Substitutions in a nanobody directed at dynein light chain roadblock

The target is dynein light chain roadblock from Scleractinia.

Target sequence: MAERATGEVKDVLKRIEDHENVVGVIIVDKDGQAIHSTLDAMETSYYIQHCSTLTAIARSTIRETDPTDDIQFFRIRTKKFEIMLAPERDYLLIVLQNIKTAGKFP

Starting nanobody, numbered sequentially along the chain: QVQLVESGGGLVQAGGSLRLSCAASGFTSIINYMAWYRQAPGKEREWVAAIILSTGSTKYADSVKGRFTISRDNAKNTVYLQMNSLKPEDTAVYYCYVLGISDYWGQGTQVTVSA

All structures and binding effects described here are inferred by computation, and none has been measured.

Relative to the starting design, which serves as the first template, I30S in the binder's CDR1 is predicted to disfavor complex formation. The isoleucine lies against T53 and I57 on a target helix, whereas the serine variant cannot be placed on the target with confidence. Serine is small and polar, and probably leaves this partly hydrophobic patch uncovered. The template keeps I30.

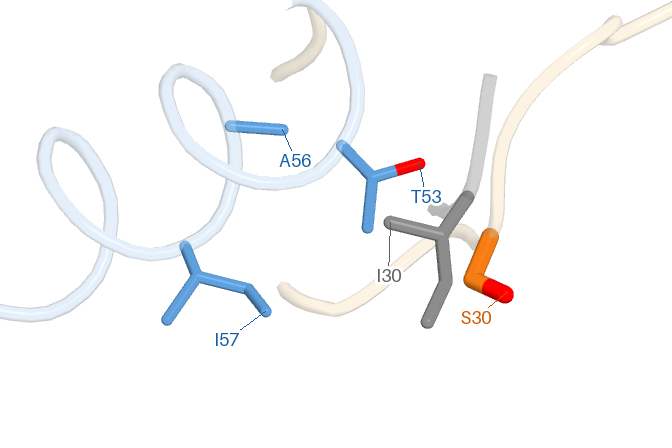
I30S near target T53, A56 and I57, with the old side chain in gray, the new one in orange and the target's residues in blue. Throughout, dashed lines are the polar contacts of just the one model drawn; the text counts only contacts that most of the models share.

Predicted binding improves after S29G, also in CDR1. The serine rests against target S52, while glycine only grazes Q49, S52 and T53. The gains appear on either side: binder T28 now meets target I48 and S52, and the backbone of binder I30 forms a hydrogen bond to target T53. Removing the side chain may let the loop settle closer to the helix. This variant becomes the template.

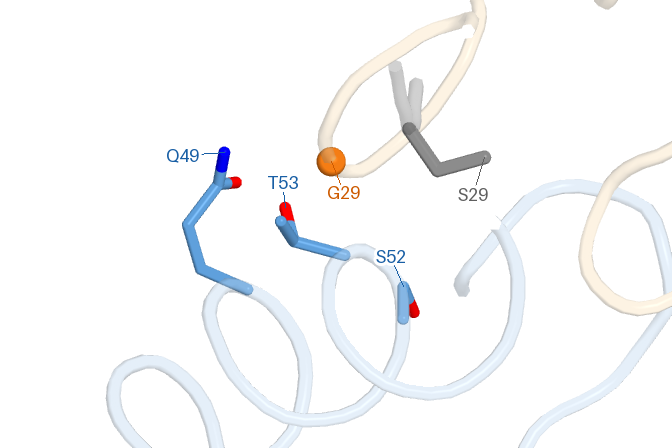
S29G beside target Q49, S52 and T53.

The I30T variant is predicted to bind the target much worse. Threonine preserves the backbone hydrogen bond to target T53 but loses the side-chain packing against T53 and I57. Although it branches at the beta carbon as isoleucine does, it is shorter and carries a hydroxyl. Taken with the serine result, this suggests that the site needs nonpolar bulk, for which the backbone bond is no substitute. I30 stays.

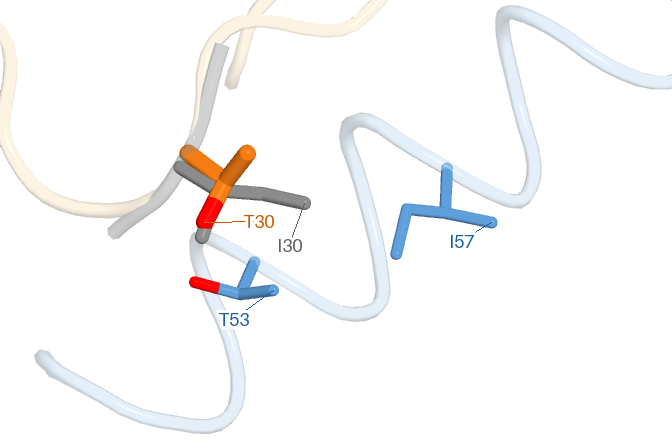
I30T with target T53 and I57.

For the I52F variant, altered in CDR2, binding is expected to deteriorate. Isoleucine touches target E64, and the larger ring reaches R63 as well. Binder W47 and K59 also come against target P67, and binder T55 forms a hydrogen bond to E64. Elsewhere, however, binder V2 loses its backbone hydrogen bond to target D31, and binder T28 leaves target I48 and S52. The ring may shift the nanobody so that one side of the interface gains at the other's expense. It is not adopted.

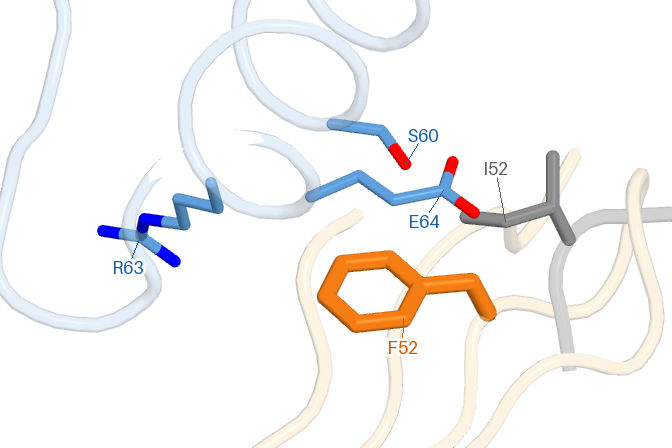
I52F near target S60, R63 and E64.

Relative to the template, K59D on the CDR2 side of the binder seems to favor complex formation in the model. Lysine donates a hydrogen bond to the backbone of target E64, while aspartate has no lasting contact with the target. The contacts do not explain the gain, particularly since a negative charge replaces a positive one near a glutamate. The lysine's bond appears dispensable, and D59 joins G29 in the template.

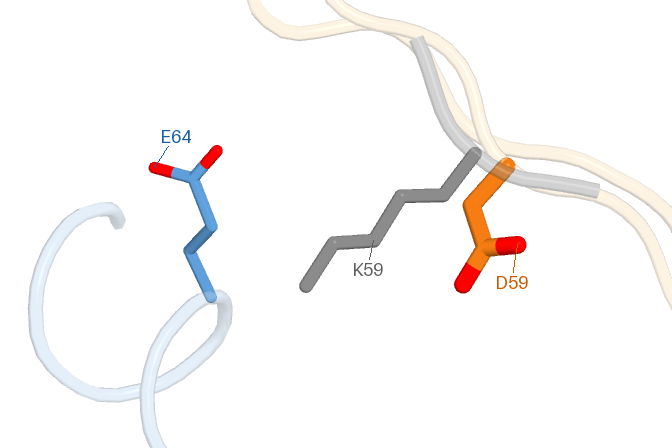
K59D with target E64.

Computed binding remains comparable after T55S in the binder's CDR2. Neither threonine nor serine engages the target consistently. The substitution keeps the hydroxyl and removes a methyl group from a position outside the contact surface, so little effect is unsurprising. The template retains its threonine.

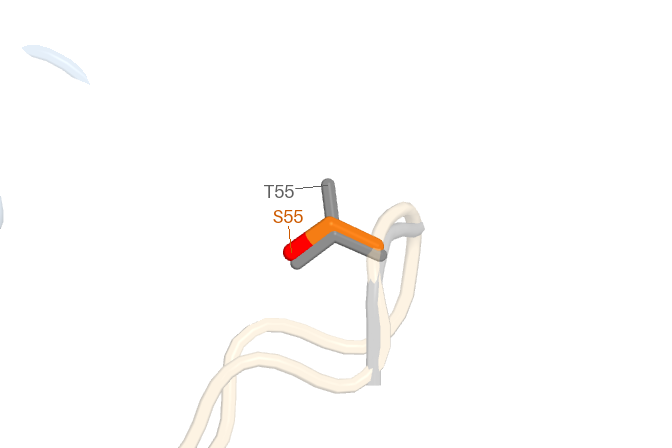
T55S, with no target residue close enough to be drawn.

The T28R variant, changed in CDR1, is predicted to bind about as well as the template. Threonine lies against target I48 and S52. Arginine keeps I48, exchanges S52 for G32, and forms hydrogen bonds to target Q49 and to the backbones of G32 and S45. These bonds may only repay the cost of stripping water from a long, charged side chain and holding it still. The substitution is not carried forward.

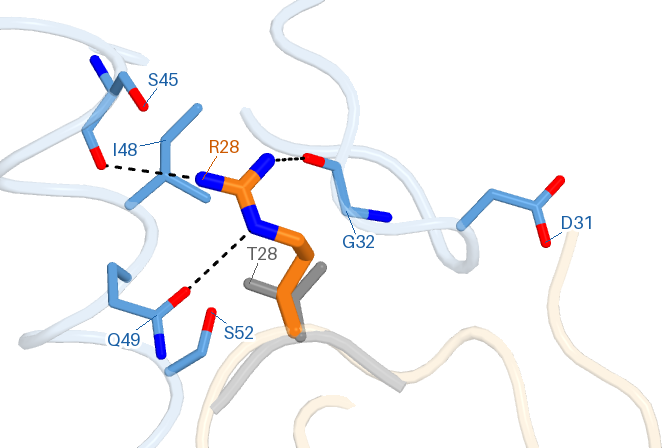
T28R among target D31, G32, S45, I48, Q49 and S52.

For the L99K variant, altered in CDR3, predicted binding deteriorates sharply. Leucine sits against target R59 and R63, and with lysine in its place no reliable binding arrangement emerges. Arginine has a hydrocarbon stem that can accommodate a nonpolar neighbor, but its tip is positively charged. Lysine probably both loses the leucine's fit and brings a repelling charge to the arginine pair. L99 is retained.

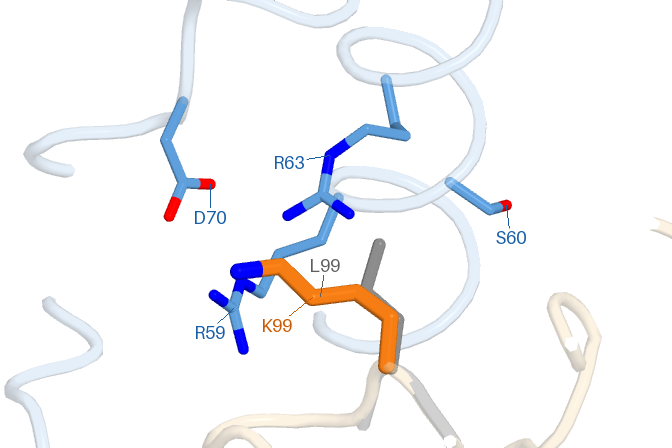
L99K, with the variant laid onto the earlier design's pose, near target R59, S60, R63 and D70.

Relative to the template, Y97T at the base of CDR3 is predicted to disfavor complex formation. The tyrosine forms a hydrogen bond to target R63, while the much shorter threonine makes no persistent contact with the target. Binder I101 also loses its contact with target T55. Besides reaching the arginine, the aromatic side chain may help hold CDR3 in position. The template keeps Y97.

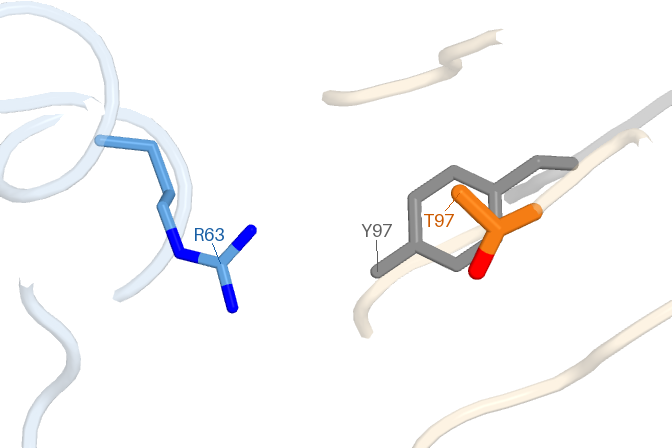
Y97T with target R63.

Modelled binding deteriorates after L99I. Isoleucine still lies against target R59 and R63, and binder Y97 gains packing against R63, but binder I101 again parts from target T55. Leucine and isoleucine are isomers of similar hydrophobicity, so shape is the likely cause: branching closer to the backbone may disturb the way the loop sits on the helix. Leucine stays.

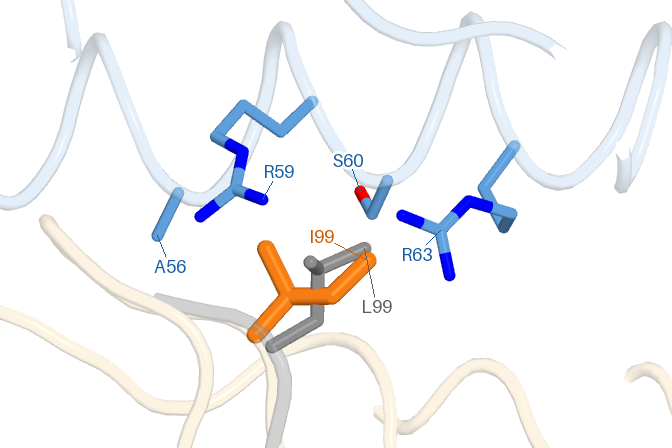
L99I near target A56, R59, S60 and R63.

The I52S variant is expected to bind the target worse. Isoleucine rests against target E64, which serine hardly reaches. Binder Y33 picks up a contact with E64 and binder L99 one with target S60, without making up the difference. Since phenylalanine also fares worse here, the position seems to prefer a nonpolar side chain of moderate size. The template is unchanged.

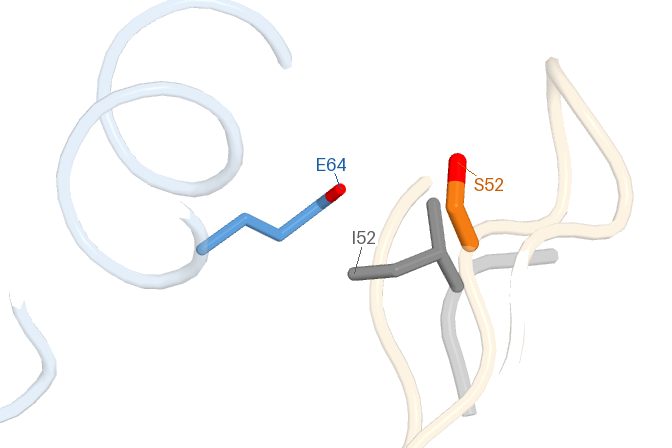
I52S with target E64.

For the L99G variant, computed binding deteriorates. Glycine only brushes target A56, R59 and R63, leaving the arginines without the leucine's packing. New contacts join binder T28 to target G32 and binder W47 to target P67, and binder Y97 forms a hydrogen bond to R59. Within CDR3, however, I101 loses target T55 and S102 loses its hydrogen bond to the backbone of target R89. Leucine probably both fills the site and steadies the residues that follow it, and it is kept.

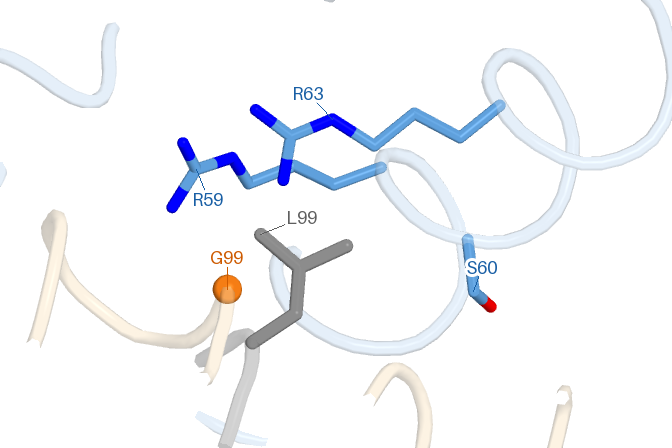
L99G near target R59, S60 and R63.

Relative to the template, G100A in CDR3 seems to leave predicted complex formation unaffected. Glycine and alanine make the same backbone hydrogen bond to target R59. An interaction made by the main chain can survive a change of side chain, and there appears to be room for a methyl group, though no benefit from one. G100 remains.

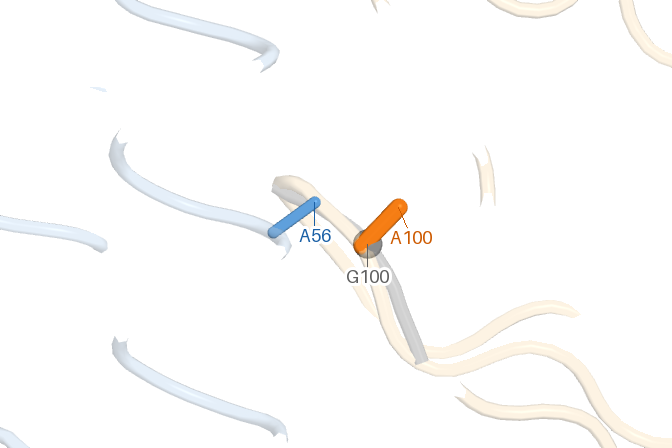
G100A beside target A56.

Predicted binding improves after T28P. Threonine contacts target I48 and S52, whereas proline lies against D31 and G32 in a target loop. The proline ring restricts the backbone and offers a compact nonpolar surface, so it may hold CDR1 in a suitable shape at less cost than the flexible arginine incurs. P28 enters the template alongside G29 and D59.

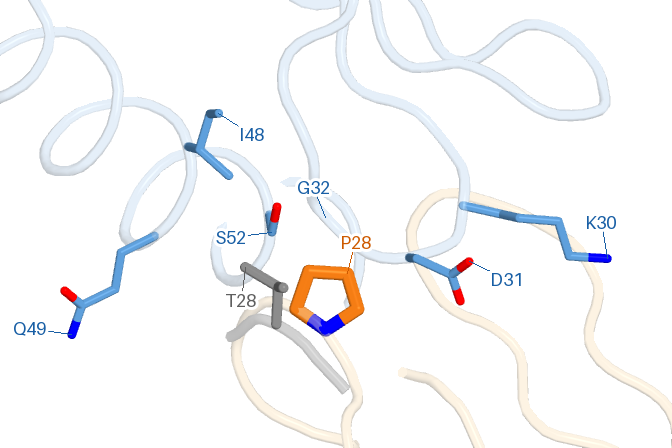
T28P among target K30, D31, G32, I48, Q49 and S52.

The Y97I variant is predicted to bind the target much worse. In this template the tyrosine makes only glancing contact with target R63, and isoleucine has no stable contact with the target. As with threonine here, binder I101 loses target T55. So little direct contact does not account for so large an effect. Both replacements are beta-branched and lack the ring, which suggests that tyrosine supports the conformation of CDR3. It is retained.

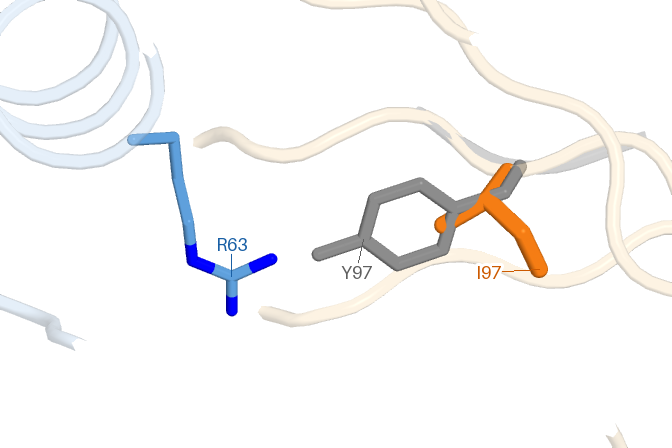
Y97I with target R63.

For the Y104F variant, changed at the end of CDR3, binding is expected to deteriorate. Tyrosine lies against target K30 and forms a hydrogen bond to its backbone. Phenylalanine keeps the packing but loses the bond, and a new contact between binder I101 and K30 does not compensate. Because the two side chains differ only by a hydroxyl, that hydrogen bond is the likely source of tyrosine's advantage. Y104 stays.

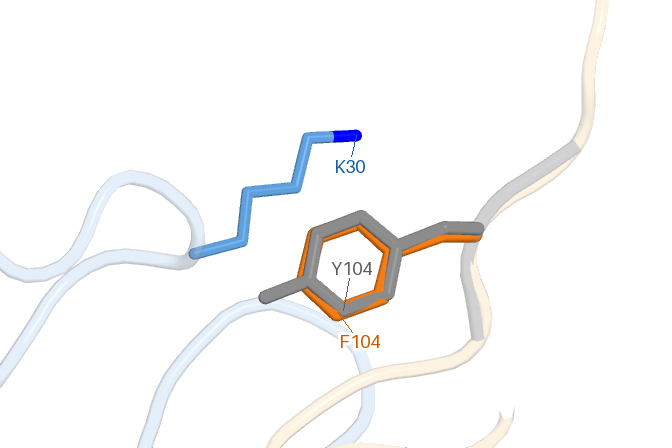
Y104F with target K30.

Relative to the template, I52V is computed to leave complex formation about the same. Valine is one carbon smaller than isoleucine and still rests against target E64. It keeps the branched, nonpolar character that serine lacks and avoids the bulk of phenylalanine, which may be all this position requires. With no clear gain, the template keeps I52.

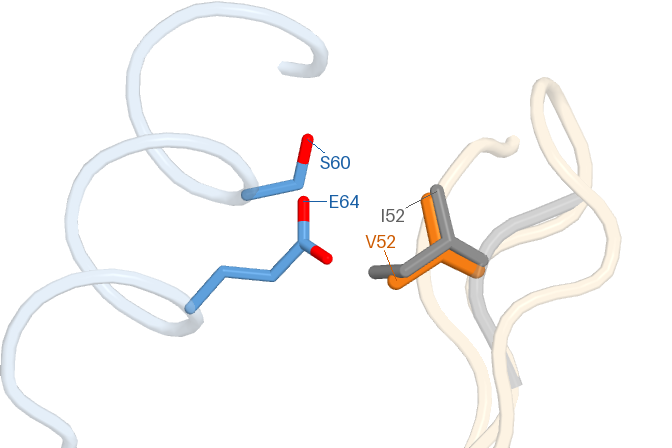
I52V near target S60 and E64.

Modelled binding remains comparable after G100S. The backbone hydrogen bond to target R59 persists, and the serine hydroxyl finds no new partner. Binder P28 loses its contact with target D31 at no evident cost. As with alanine, a small side chain seems to be tolerated while the main chain does the work. Glycine is kept.

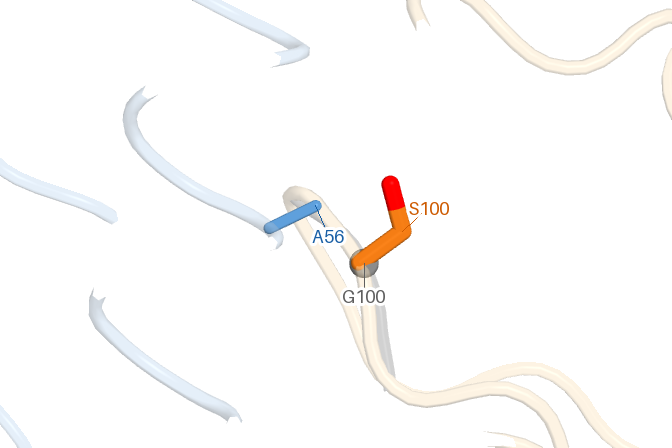
G100S beside target A56.

The Y33S variant, altered in CDR1, is predicted to bind the target worse. Tyrosine lies against target R63, while serine only skims target S60. Binder L99 gains a contact with S60 and binder S102 a hydrogen bond to target D90, but these do not offset the change. An aromatic ring offers arginine a broad surface that serine cannot supply, which probably explains the loss. Y33 is retained.

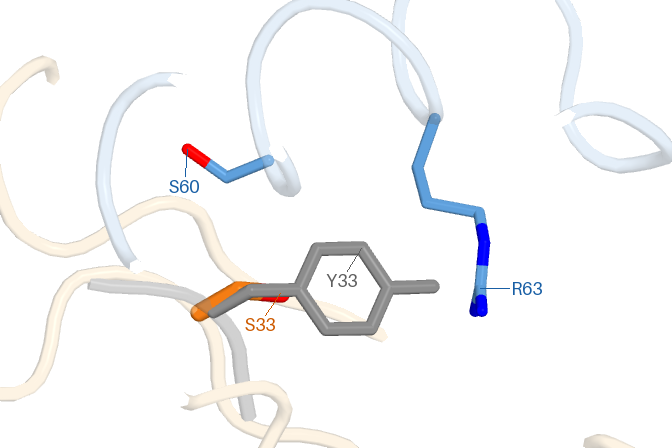
Y33S near target S60 and R63.

The best design overall is T28P+S29G+K59D. It is predicted to bind far better than the starting nanobody, and its interface is modelled with confidence.

Final sequence: QVQLVESGGGLVQAGGSLRLSCAASGFPGIINYMAWYRQAPGKEREWVAAIILSTGSTDYADSVKGRFTISRDNAKNTVYLQMNSLKPEDTAVYYCYVLGISDYWGQGTQVTVSA

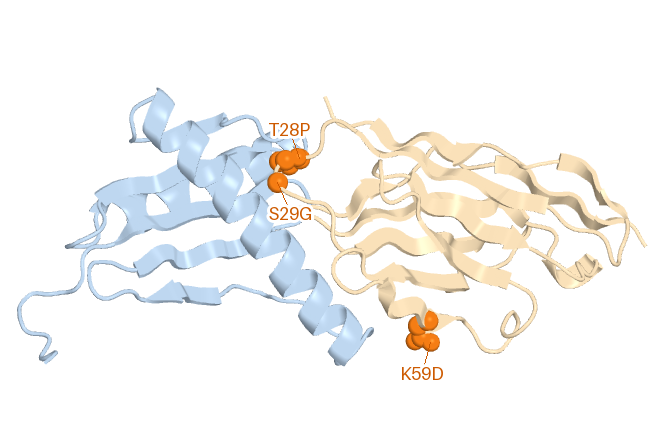
The whole final complex, with the target in pale blue, the binder in pale orange and the side chains that differ from the start as orange spheres.

The predictions favor a binder that covers the target helix from S52 to E64 with well-fitted nonpolar and aromatic side chains. In CDR1, this means isoleucine at position 30 against target T53 and I57, and tyrosine at 33 against target R63. Proline at 28 and glycine at 29 are both favored, probably for the shape they give the loop. In CDR2, position 52 suits isoleucine or valine against target E64. Aspartate is preferred to lysine at binder position 59, for reasons the contacts do not reveal.

In CDR3, the predictions favor leucine at 99 against target R59 and R63, tyrosine at 97 as a likely support for the loop, and tyrosine at 104 with its hydroxyl bonded to the backbone of target K30. Position 100 accepts glycine, alanine or serine. Target R59 is a focus of polar contacts, forming hydrogen bonds with the binder backbone at 100 and 102 and a salt bridge with binder D103. Binder I101 meets target S52, T55 and L92, binder N32 bonds to target S60, and binder V2 meets target D31. These three residues, like S102 and D103, are never varied, so their side-chain preferences remain untested.

The predictions disfavor small polar residues at binder positions 30, 33 and 52, a bulky ring at 52, beta-branched replacements at 97, and removal of the hydroxyl at 104. At 99 they disfavor isoleucine, glycine and especially a positive charge beside the target's arginines. New contacts alone are a poor guide on this surface, and the predictions favor keeping the fit of the existing ones while adjusting the edges of the interface.